# Designing a nanobody against oligo-1,6-glucosidase

The target is an oligo-1,6-glucosidase from a bioreactor metagenome, possibly a single domain of it.

Target sequence: MSHYKHLIRLRKAQPVYAEGTFELILKNHPQVFAYLRKSDTKQVLVLTNLSRNPCQVDLPTRVANKKWQLLSTNTADMPAVAKRLQMQPYDAWVFEEIG

Starting nanobody, numbered sequentially along the chain: QVQLVESGGGLVQAGDSLRLSCAASGRISRDYALAWFRQAPGKEREFVAAIPWAVDNAYYADSVRGRFTISKDNAKNTVNLRMNSLKSEDTAIYYCAAVDLLRLFSLVNPRDYDYWGQGTQVTVSS

Structure prediction before any mutation:
């Protein structure tokens, strides 16, 4: 079996994000690559666990307090945004802000 | 269109260091990440390290963390991989690759990368 998980795209990303800004978050987390893609009105949150070990992610309150819907995932689980998240090995999640 | 050319591969002994370089031709958008992947004989291409073009934060696979360092020089359009404490299991063809972060990829899936170099062989003998 390939050790790449299959990416499941639940919704198409909106084109407006192509003109937005990139903001890296969780800069001190040793194993998680995380960023926001922002436009004037909406954001996308991307999270990737780069480790073969499960890990905990504590999101900034300003991110955790927004409403998100899952846009893409590479796991059969249906993750949701919370202040504290558990990520399995190599999980990759994309969320779109709703509201 | 970006073209990527790797250099610096070779034959070394376990415990040695080696520095790989990736030269990019063409303009690299601020929204890209540059990465190194590797492929050992009979195995799938696997993630090694990545660095977003717009920031200095670097990301590593578990198997290389603490031993390898990815760096970039935006003015020279280059990305480097310094490999210390090499092991025989690091033997592989090393590829430079680029991905557009606006397309909302994880960094680790090689099928999502837009541009690839030809690769450079690293062989670590015991």
């Amino acid at each position: 079996m390939s050790h790449y998980k299959h990416l499941i795209r639940l919704r198409k990303a909106q084109p407006v994000y192509a003109e937005g800004t990139f903001e890296l978050i969780l800069k001190n987390h040793p194993q998680v690559f995380a960023y926001l893609r922002k436009s004037d009105t909406k954001q996308v949150l991307v999270l990737t666990n780069l480790s073969r070990n499960p890990c905990q992610v504590d999101l900034p309150t300003r991110v955790a307090n927004k409403k998100w819907q899952l846009l893409s995932t590479n796991t059969a689980d249906m993750p949701a945004v919370a202040k504290r998240l558990q990520m399995q090995p190599y999980d990759a999640w994309v969320f779109e802000e709703i509201g | 269109q970006v073209q990527l050319v790797e250099s610096g591969g070779g034959l070394v002994q376990a415990g040695d260091s080696l520095r790989l370089s990736c030269a990019a031709s063409g303009r690299i958008s601020r929204d890209y990440a540059l990465a190194w992947f590797r492929q050992a004989p009979g195995k799938e291409r696997e993630f090694v390290a990545a660095i977003p073009w717009a920031v200095d934060n670097a990301y590593y696979a578990d198997s290389v963390r603490g031993r390898f360092t990815i760096s970039k020089d935006n003015a020279k359009n280059t990305v480097n991989l310094r490999m210390n404490s090499l092991k025989s299991e690091d033997t592989a063809i090393y590829y430079c690759a680029a991905v557009d972060l606006l397309r909302l990829f994880s960094l680790v899936n090689p099928r999502d990368y837009d541009y690839w170099g030809q690769g450079t062989q690293v062989t670590v003998s015991s």

All structures and outcomes here are computed rather than measured, so every statement about binding is a prediction from a modelled interface.

Trial 1. Leu102Thr, Arg103Gly and Val108Leu, all in the binder's CDR3, together rank better than the starting design and give the new parent. Val108 packs only on target Leu50, whereas the longer leucine also reaches target Leu7, Thr48 and Tyr90. Thr102 keeps the old packing on target Ala18 and Arg37, and Gly103 gains a backbone hydrogen bond to target Tyr35 as binder Leu101 loses one. Fuller hydrophobic packing at 108 is a plausible cause, but the pose shifts and no substitution is tested alone.

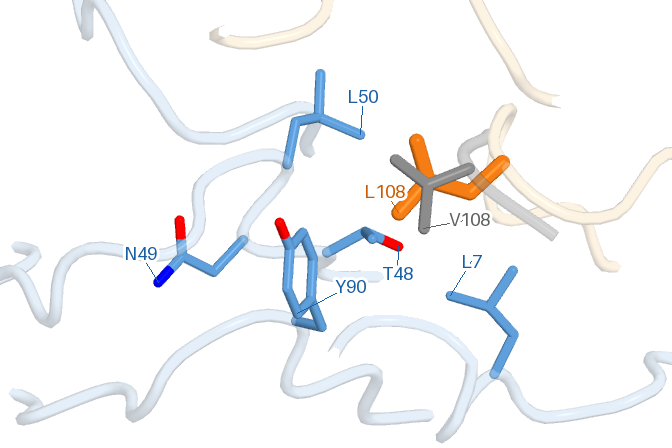
Val108Leu, with the old side chain in gray, the new one in orange, and target Leu7, Thr48, Leu50 and Tyr90 in blue. Only one of the repeated predictions is pictured each time, with dashes for its possible hydrogen bonds; only those that persist from model to model count as bonds in the text.

Trial 2. With Leu104Ser and Phe105Trp in CDR3, the modelled interaction gets weaker, and the parent stays. Ser104 gives up leucine's packing on target Leu10 and Val44 for a backbone hydrogen bond to target Tyr35. In a shifted pose, Trp105 lies against target Val94, losing phenylalanine's packing on target Phe33 and its bond to Tyr35. The lost nonpolar contacts probably outweigh the gains.

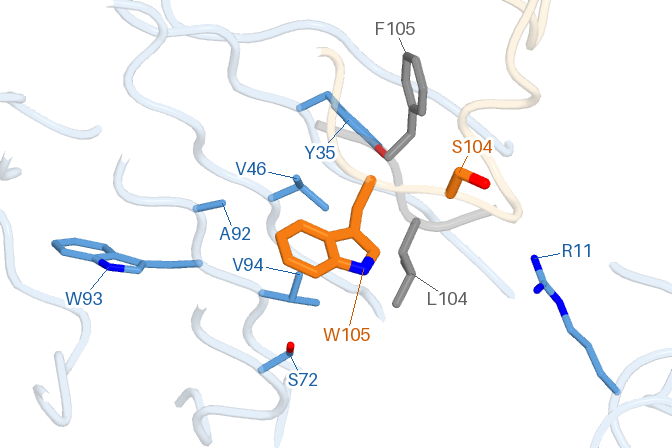
Leu104Ser and Phe105Trp near target Tyr35, Val46 and Val94.

Trial 3. Asn57Ser in CDR2, with Arg111Lys and Asp112Ser in CDR3, ranks far lower and is dropped. Asn57 packs on target Leu24 and Lys27 and hydrogen-bonds to the Lys27 backbone, while the shorter serine only brushes Leu24. Lys111 avoids arginine's like-charge approach to target Arg9 but loses the packing there too, and position 112 remains peripheral. The thinner CDR2 contact may explain part of the decline.

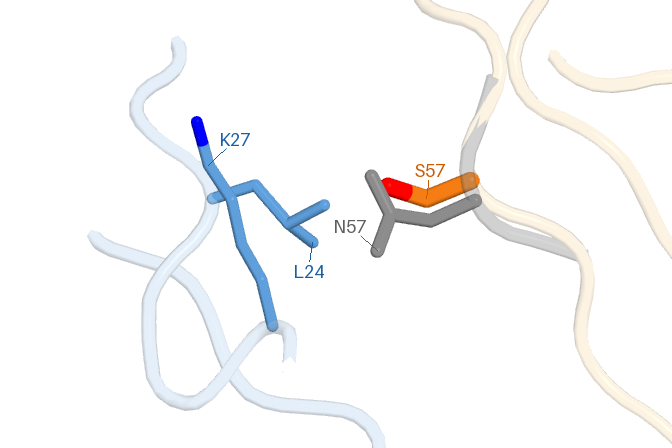
Asn57Ser beside target Leu24 and Lys27.

Trial 4. Asp112Gly alone is inferior by the score, so the parent keeps its aspartate, which only grazes target Arg9 and Leu10. Gly112 and binder Arg111 gain backbone hydrogen bonds to target Tyr4, but binder Phe105 loses its bond to target Tyr35. The contacts do not clearly explain the result; glycine may loosen the loop.

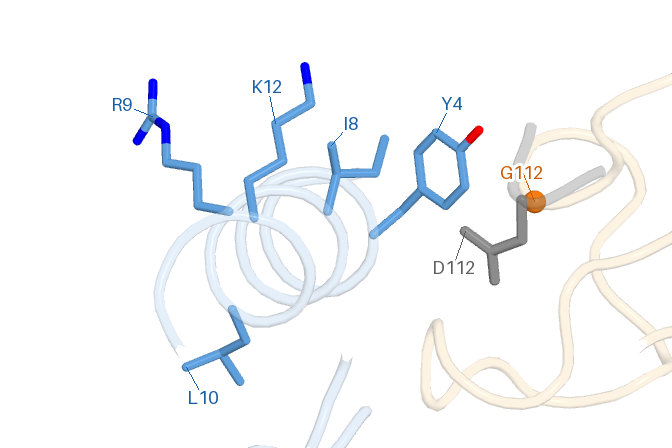
Asp112Gly near target Tyr4, Arg9 and Leu10.

Trial 5. Val55Asn in CDR2, plus Leu101Arg and Asn109Lys in CDR3, ranks worse and is set aside. Arg101 keeps the backbone hydrogen bond to target Arg37 but loses leucine's packing on target Phe22, suggesting that a charged side chain suits this aromatic surface poorly. Position 55 stays marginal. The pose shifts, and neither Lys109 packing on target Tyr4 nor a new salt bridge from binder Asp114 to target Arg11 makes up the deficit.

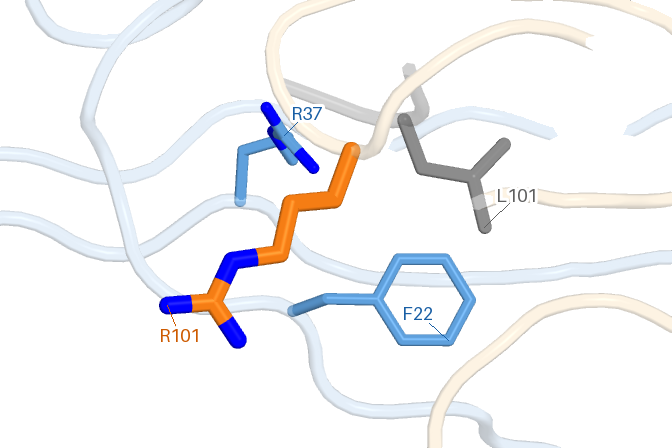
Leu101Arg with target Phe22 and Arg37.

Trial 6. Pro52Asn and Asn57Phe in CDR2, combined with Gly103Ala in CDR3, rank far worse and are discarded. In the parent, Pro52 has no lasting target contact, Asn57 rests on target Leu24 and Lys27, and the Gly103 backbone bonds to target Tyr35. The variant cannot be placed reliably on the target, so there are no new contacts from which to assign blame.

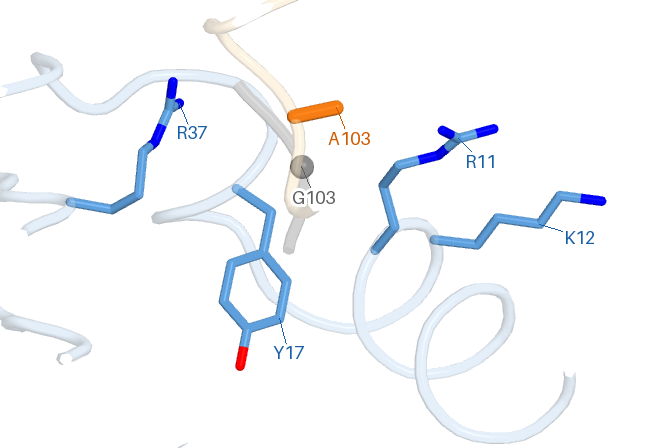
Gly103Ala with target Arg11, Tyr17 and Arg37.

Trial 7. Thr102Leu and Phe105Val in CDR3 make the modelled interaction much stronger, and this design becomes the parent. Threonine packs on target Ala18 and Arg37; the restored leucine covers target Gly20, Thr21, Phe22 and Arg37 and adds a backbone hydrogen bond to Arg37. Val105 keeps its backbone bond to target Tyr35 but leaves target Phe33. Binder Leu101 now packs on both of those rings and bonds to Tyr35, while binder Gly103 loses its bond. A smaller residue at 105 may let the leucines settle onto the target's strands, though the two substitutions cannot be separated.

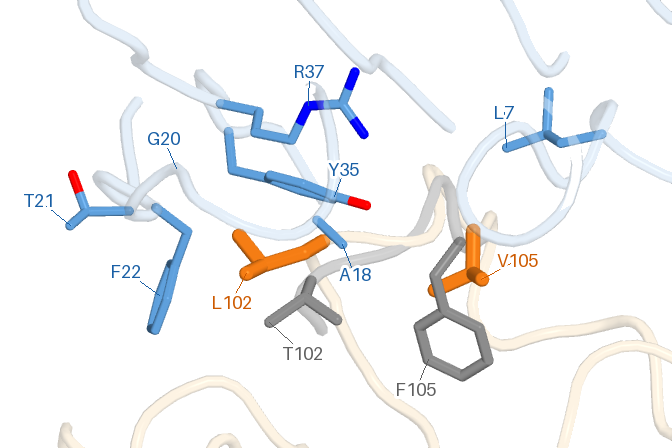
Thr102Leu and Phe105Val among target Gly20, Thr21, Phe22, Tyr35 and Arg37.

Trial 8. The CDR3 pair Asp100Gln and Asp112Phe is far inferior by the score, leaving the parent in place. Neither aspartate holds a steady target contact. Phe112 finds packing on target Tyr4 and Leu7, and Gln100 skims target Arg11, but the pose moves. Binder Leu101 loses its bond to target Tyr35, and binder Tyr59 leaves target Leu24. Contacts gained at the edge apparently cost more central ones.

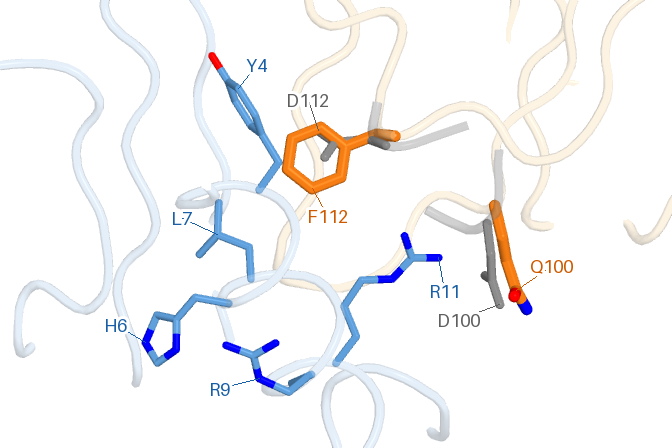
Asp100Gln and Asp112Phe near target Tyr4, Leu7 and Arg11.

Trial 9. Asp31Glu in CDR1 ranks about level with the parent and is not adopted. Aspartate only skirts target Gly20, Thr21 and Phe22, whereas the longer glutamate packs on Phe22. Binder Leu102 gains contact with target Glu19 but loses its backbone bond to target Arg37, so the changes seem to cancel.

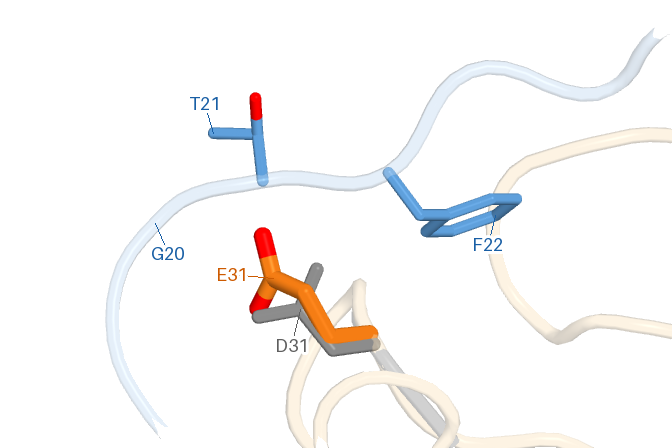
Asp31Glu beside target Gly20, Thr21 and Phe22.

Trial 10. For Asn57Tyr in CDR2 with Leu104Val in CDR3, the rank is far lower, and neither is kept. Tyr57 leaves target Leu24 and hydrogen-bonds to the backbone of target Lys27 and His29. Val104 trades leucine's packing on target Arg37, Val44 and Val46 for Phe33 and a backbone bond to Tyr35. The shifted pose strips packing from binder Leu101 and Leu102, which probably matters more than the added bonds.

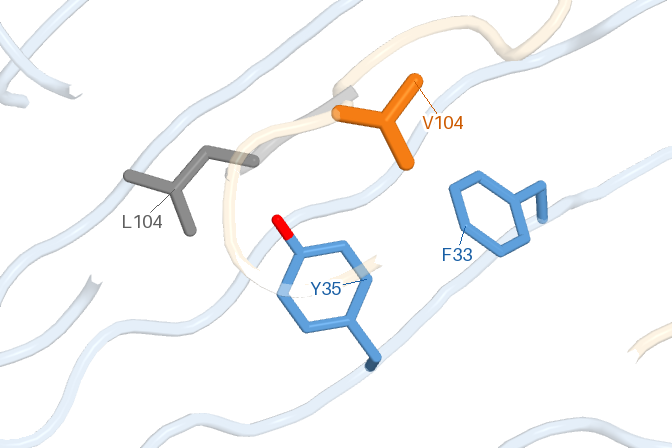
Leu104Val with target Phe33 and Tyr35, the old binder laid onto the new pose.

Trial 11. Leu108Arg in CDR3 greatly weakens the modelled interaction and is rejected. Leucine packs on target Thr48 and Leu50; arginine keeps Leu50 but swaps Thr48 for Tyr90. The pose shifts, pulling binder Leu101 off target Tyr35 and binder Leu102 off target Gly20 and Thr21. This lone substitution suggests that the largely nonpolar patch accommodates a long, charged side chain badly, with effects along the loop.

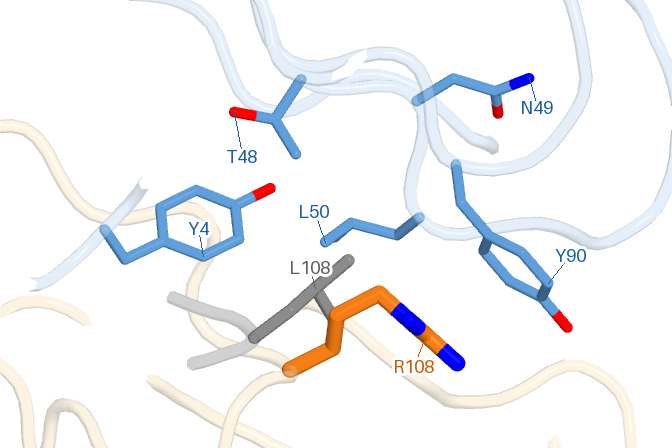
Leu108Arg against target Thr48, Leu50 and Tyr90.

Trial 12. Leu107Met and Asp112Ala, both in CDR3, rank far worse, and the parent stands. Methionine retains leucine's packing on target Phe33 and adds Leu50, while Ala112 hardly meets the target. As the pose moves, however, binder Asn57 loses target Lys27 and binder Tyr59 loses target Leu24. The local contacts do not explain the drop, although every replacement of Asp112 so far has accompanied a decline.

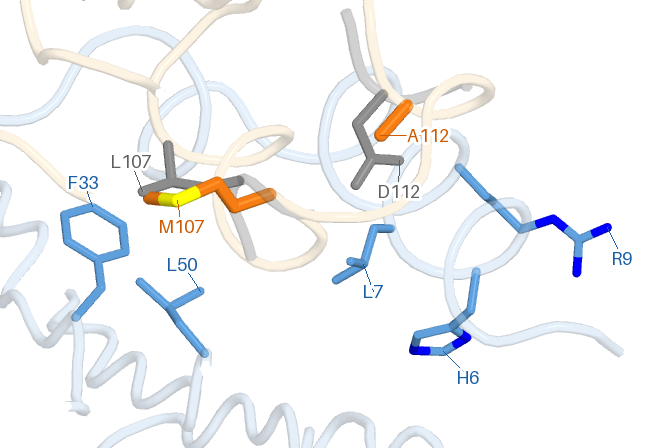
Leu107Met and Asp112Ala with target Leu7, Arg9, Phe33 and Leu50.

Trial 13. Leu101Tyr in CDR3 is far inferior by the score and goes no further. Leucine lies against target Phe22, Phe33 and Tyr35, with a backbone bond to Tyr35. Tyrosine instead packs on target Tyr17, Ala18 and Arg37, hydrogen-bonding to Arg37 and the backbone of Ala18 and Glu19. The pose shifts with it. The larger, more polar ring seems not to fit leucine's site, and its new bonds do not compensate.

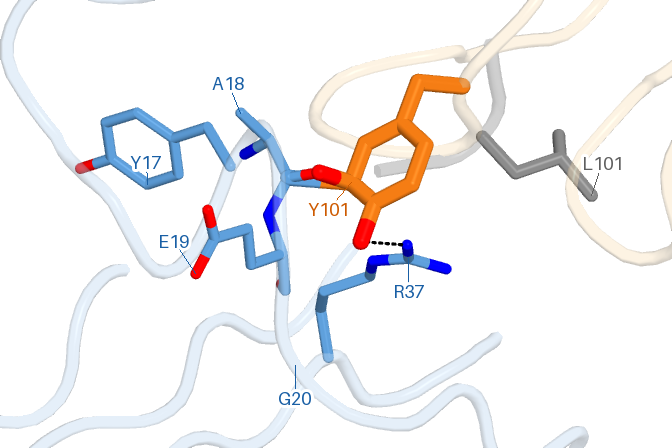
Leu101Tyr with target Tyr17, Ala18, Glu19 and Arg37, the old binder laid onto the new pose.

Trial 14. Asp31Pro in CDR1 and Asn57Gln in CDR2 rank much lower and are not retained. Pro31 loses aspartate's faint contact with the target. Gln57 stays on target Leu24 and exchanges packing on target Lys27 for a bond to its backbone. These changes look modest, so the cost may lie elsewhere: binder Leu101 loses its packing on target Phe33 and its bond to Tyr35.

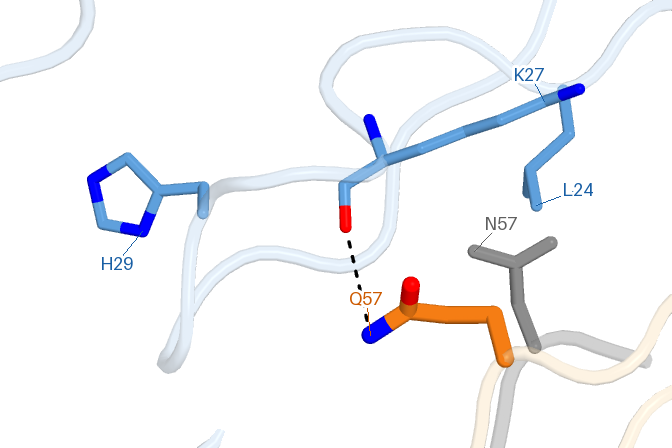
Asn57Gln near target Leu24, Lys27 and His29.

Trial 15. Gly103Arg, restoring the starting CDR3 residue, is superior by the score and gives the new parent. Glycine just grazes target Arg11 and arginine just grazes target Arg37, so direct contact does not explain the gain. In the shifted pose, binder Leu101 adds a backbone bond to target Arg37, binder Leu104 packs on target Tyr35, and binder Val55 reaches target Leu24, though some packing is lost elsewhere. Replacing flexible glycine may favor a loop shape that fits the strands better.

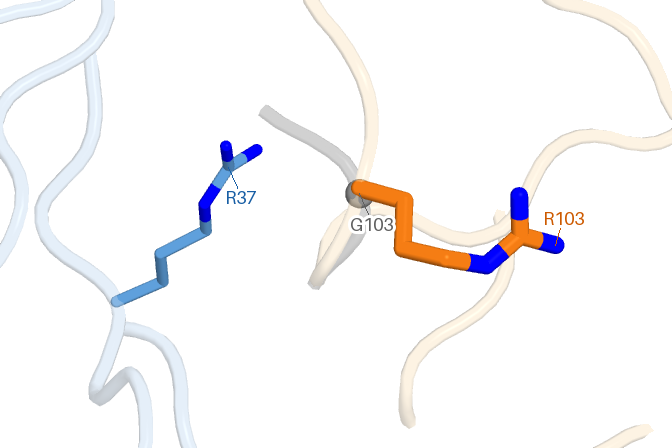
Gly103Arg beside target Arg37, the old binder laid onto the new pose.

Trial 16. The modelled interaction gets far weaker with Asn57Thr in CDR2 and Leu102Ser and Val105Phe in CDR3, so the parent is unchanged. Thr57 still packs on target Leu24. Ser102, however, loses leucine's packing on target Thr21 and its backbone bond to Arg37. Val105 packs on target Ser72 and Val94, whereas phenylalanine makes only glancing contacts in a shifted pose. This agrees with trial 7, though again 102 and 105 change together.

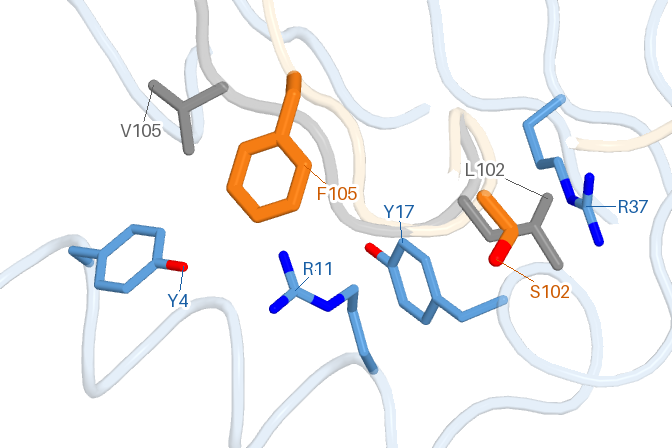
Leu102Ser and Val105Phe near target Arg11, Tyr17 and Arg37, the old binder laid onto the new pose.

Trial 17. Leu101Ala and Leu107Ile in CDR3 rank far below the parent and are discarded. No dependable pose emerges. In the parent, Leu101 covers target Phe22, Phe33 and Tyr35, and Leu107 covers target Phe33 and Leu50. Alanine is probably too small to span those rings, but isoleucine's different branching could also contribute.

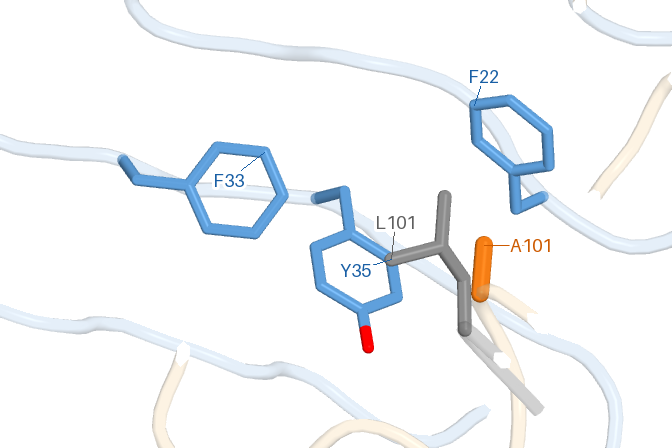
Leu101Ala with target Phe22, Phe33 and Tyr35, the variant laid onto the earlier design's pose.

Trial 18. Asn57Ser in CDR2 with Leu108Val in CDR3 ranks far worse, and both are dropped. Ser57 exchanges packing on target Leu24 for a bond to the target's Lys27 backbone. Valine keeps target Leu50 but no longer reaches Thr48 or Tyr90, and the shifted pose takes binder Leu101 and Leu104 off their packing with target Tyr35. As in trial 1, leucine's reach appears useful, although serine may share the blame.

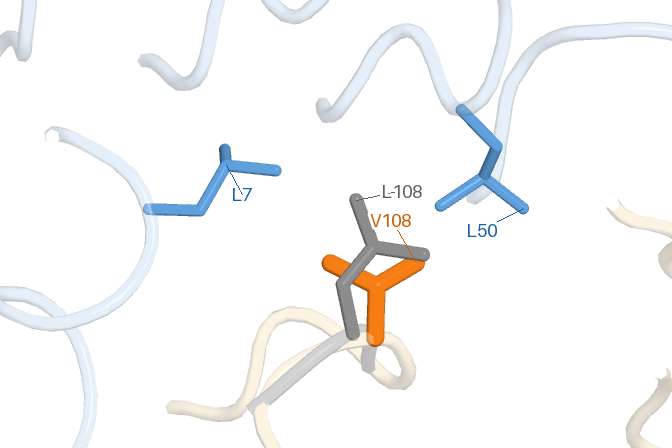
Leu108Val near target Leu7 and Leu50, the old binder laid onto the new pose.

Trial 19. Arg30Thr in CDR1, with Leu101Arg and Leu104Phe in CDR3, is far inferior by the score and is not kept. Position 30 has little contact to lose. Arg101 bonds to the target's Gly20 backbone but abandons target Phe22, Phe33 and Tyr35, and brings its positive charge close to target Arg37. In the shifted pose, Phe104 packs on target Leu7 and Val94, giving up leucine's packing on Tyr35 and backbone bond to Arg37. Lost packing and charge repulsion are both plausible causes.

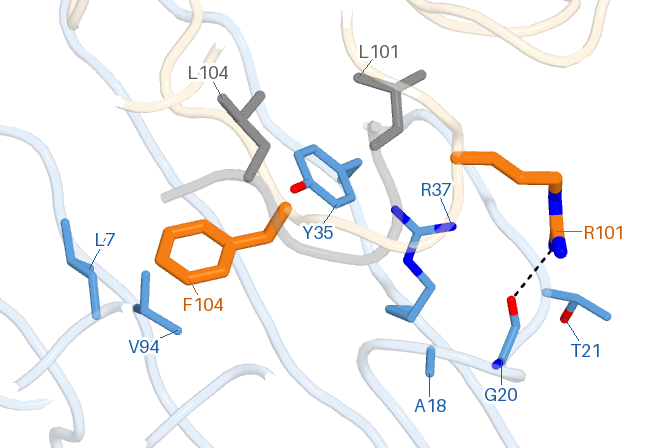
Leu101Arg and Leu104Phe with target Leu7, Gly20, Tyr35, Arg37 and Val94, the old binder laid onto the new pose.

The best design overall comes from trial 15. It ranks far better than the start and has a confidently predicted interface. Because positions 102 and 103 return to their original residues, it differs from the start only by Phe105Val and Val108Leu.

Final sequence: QVQLVESGGGLVQAGDSLRLSCAASGRISRDYALAWFRQAPGKEREFVAAIPWAVDNAYYADSVRGRFTISKDNAKNTVNLRMNSLKSEDTAIYYCAAVDLLRLVSLLNPRDYDYWGQGTQVTVSS

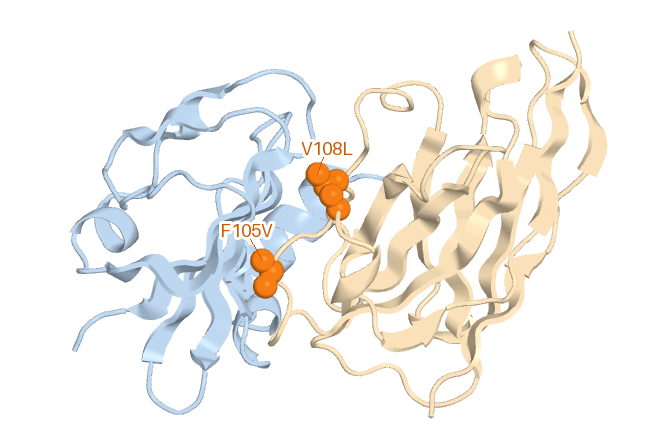
The whole final complex, with the target in pale blue, the binder in pale orange, and side chains that differ from the start as orange spheres.

Against this target, the predictions favor a CDR3 that lays medium-sized aliphatic side chains across the strands. Binder Leu101 covers target Phe22, Phe33 and Tyr35, and the backbones of binder Leu101, Leu102 and Leu104 hydrogen-bond to target Arg37, with Leu101 also bonding to Tyr35. Leucine is also favored at binder 107, on target Phe33 and Leu50, and at 108, on target Thr48, Leu50 and Tyr90. Compact valine suits 105, against target Ser72 and Val94, and arginine ranks above glycine at 103 despite little direct contact.

Outside CDR3, binder Ala54 packs on target Phe22, Val55 and Asn57 on target Leu24, and Tyr59 on target Phe33 and Leu50. Binder Asp31 hydrogen-bonds to target Thr21. In the framework, Asp62 bonds to target Ser51 and forms a salt bridge with target Arg52, while Arg65 bonds to the target's Pro30 backbone. These framework contacts are never tested by substitution.

The predictions argue against tyrosine at binder 101, arginine at 108 and glycine at 112, each tested alone. Arginine or alanine at 101 and replacements of Asn57 or Leu104 also fare poorly, but only ever in combination with other substitutions. New hydrogen bonds or peripheral contacts are generally not favored when they displace the central leucines.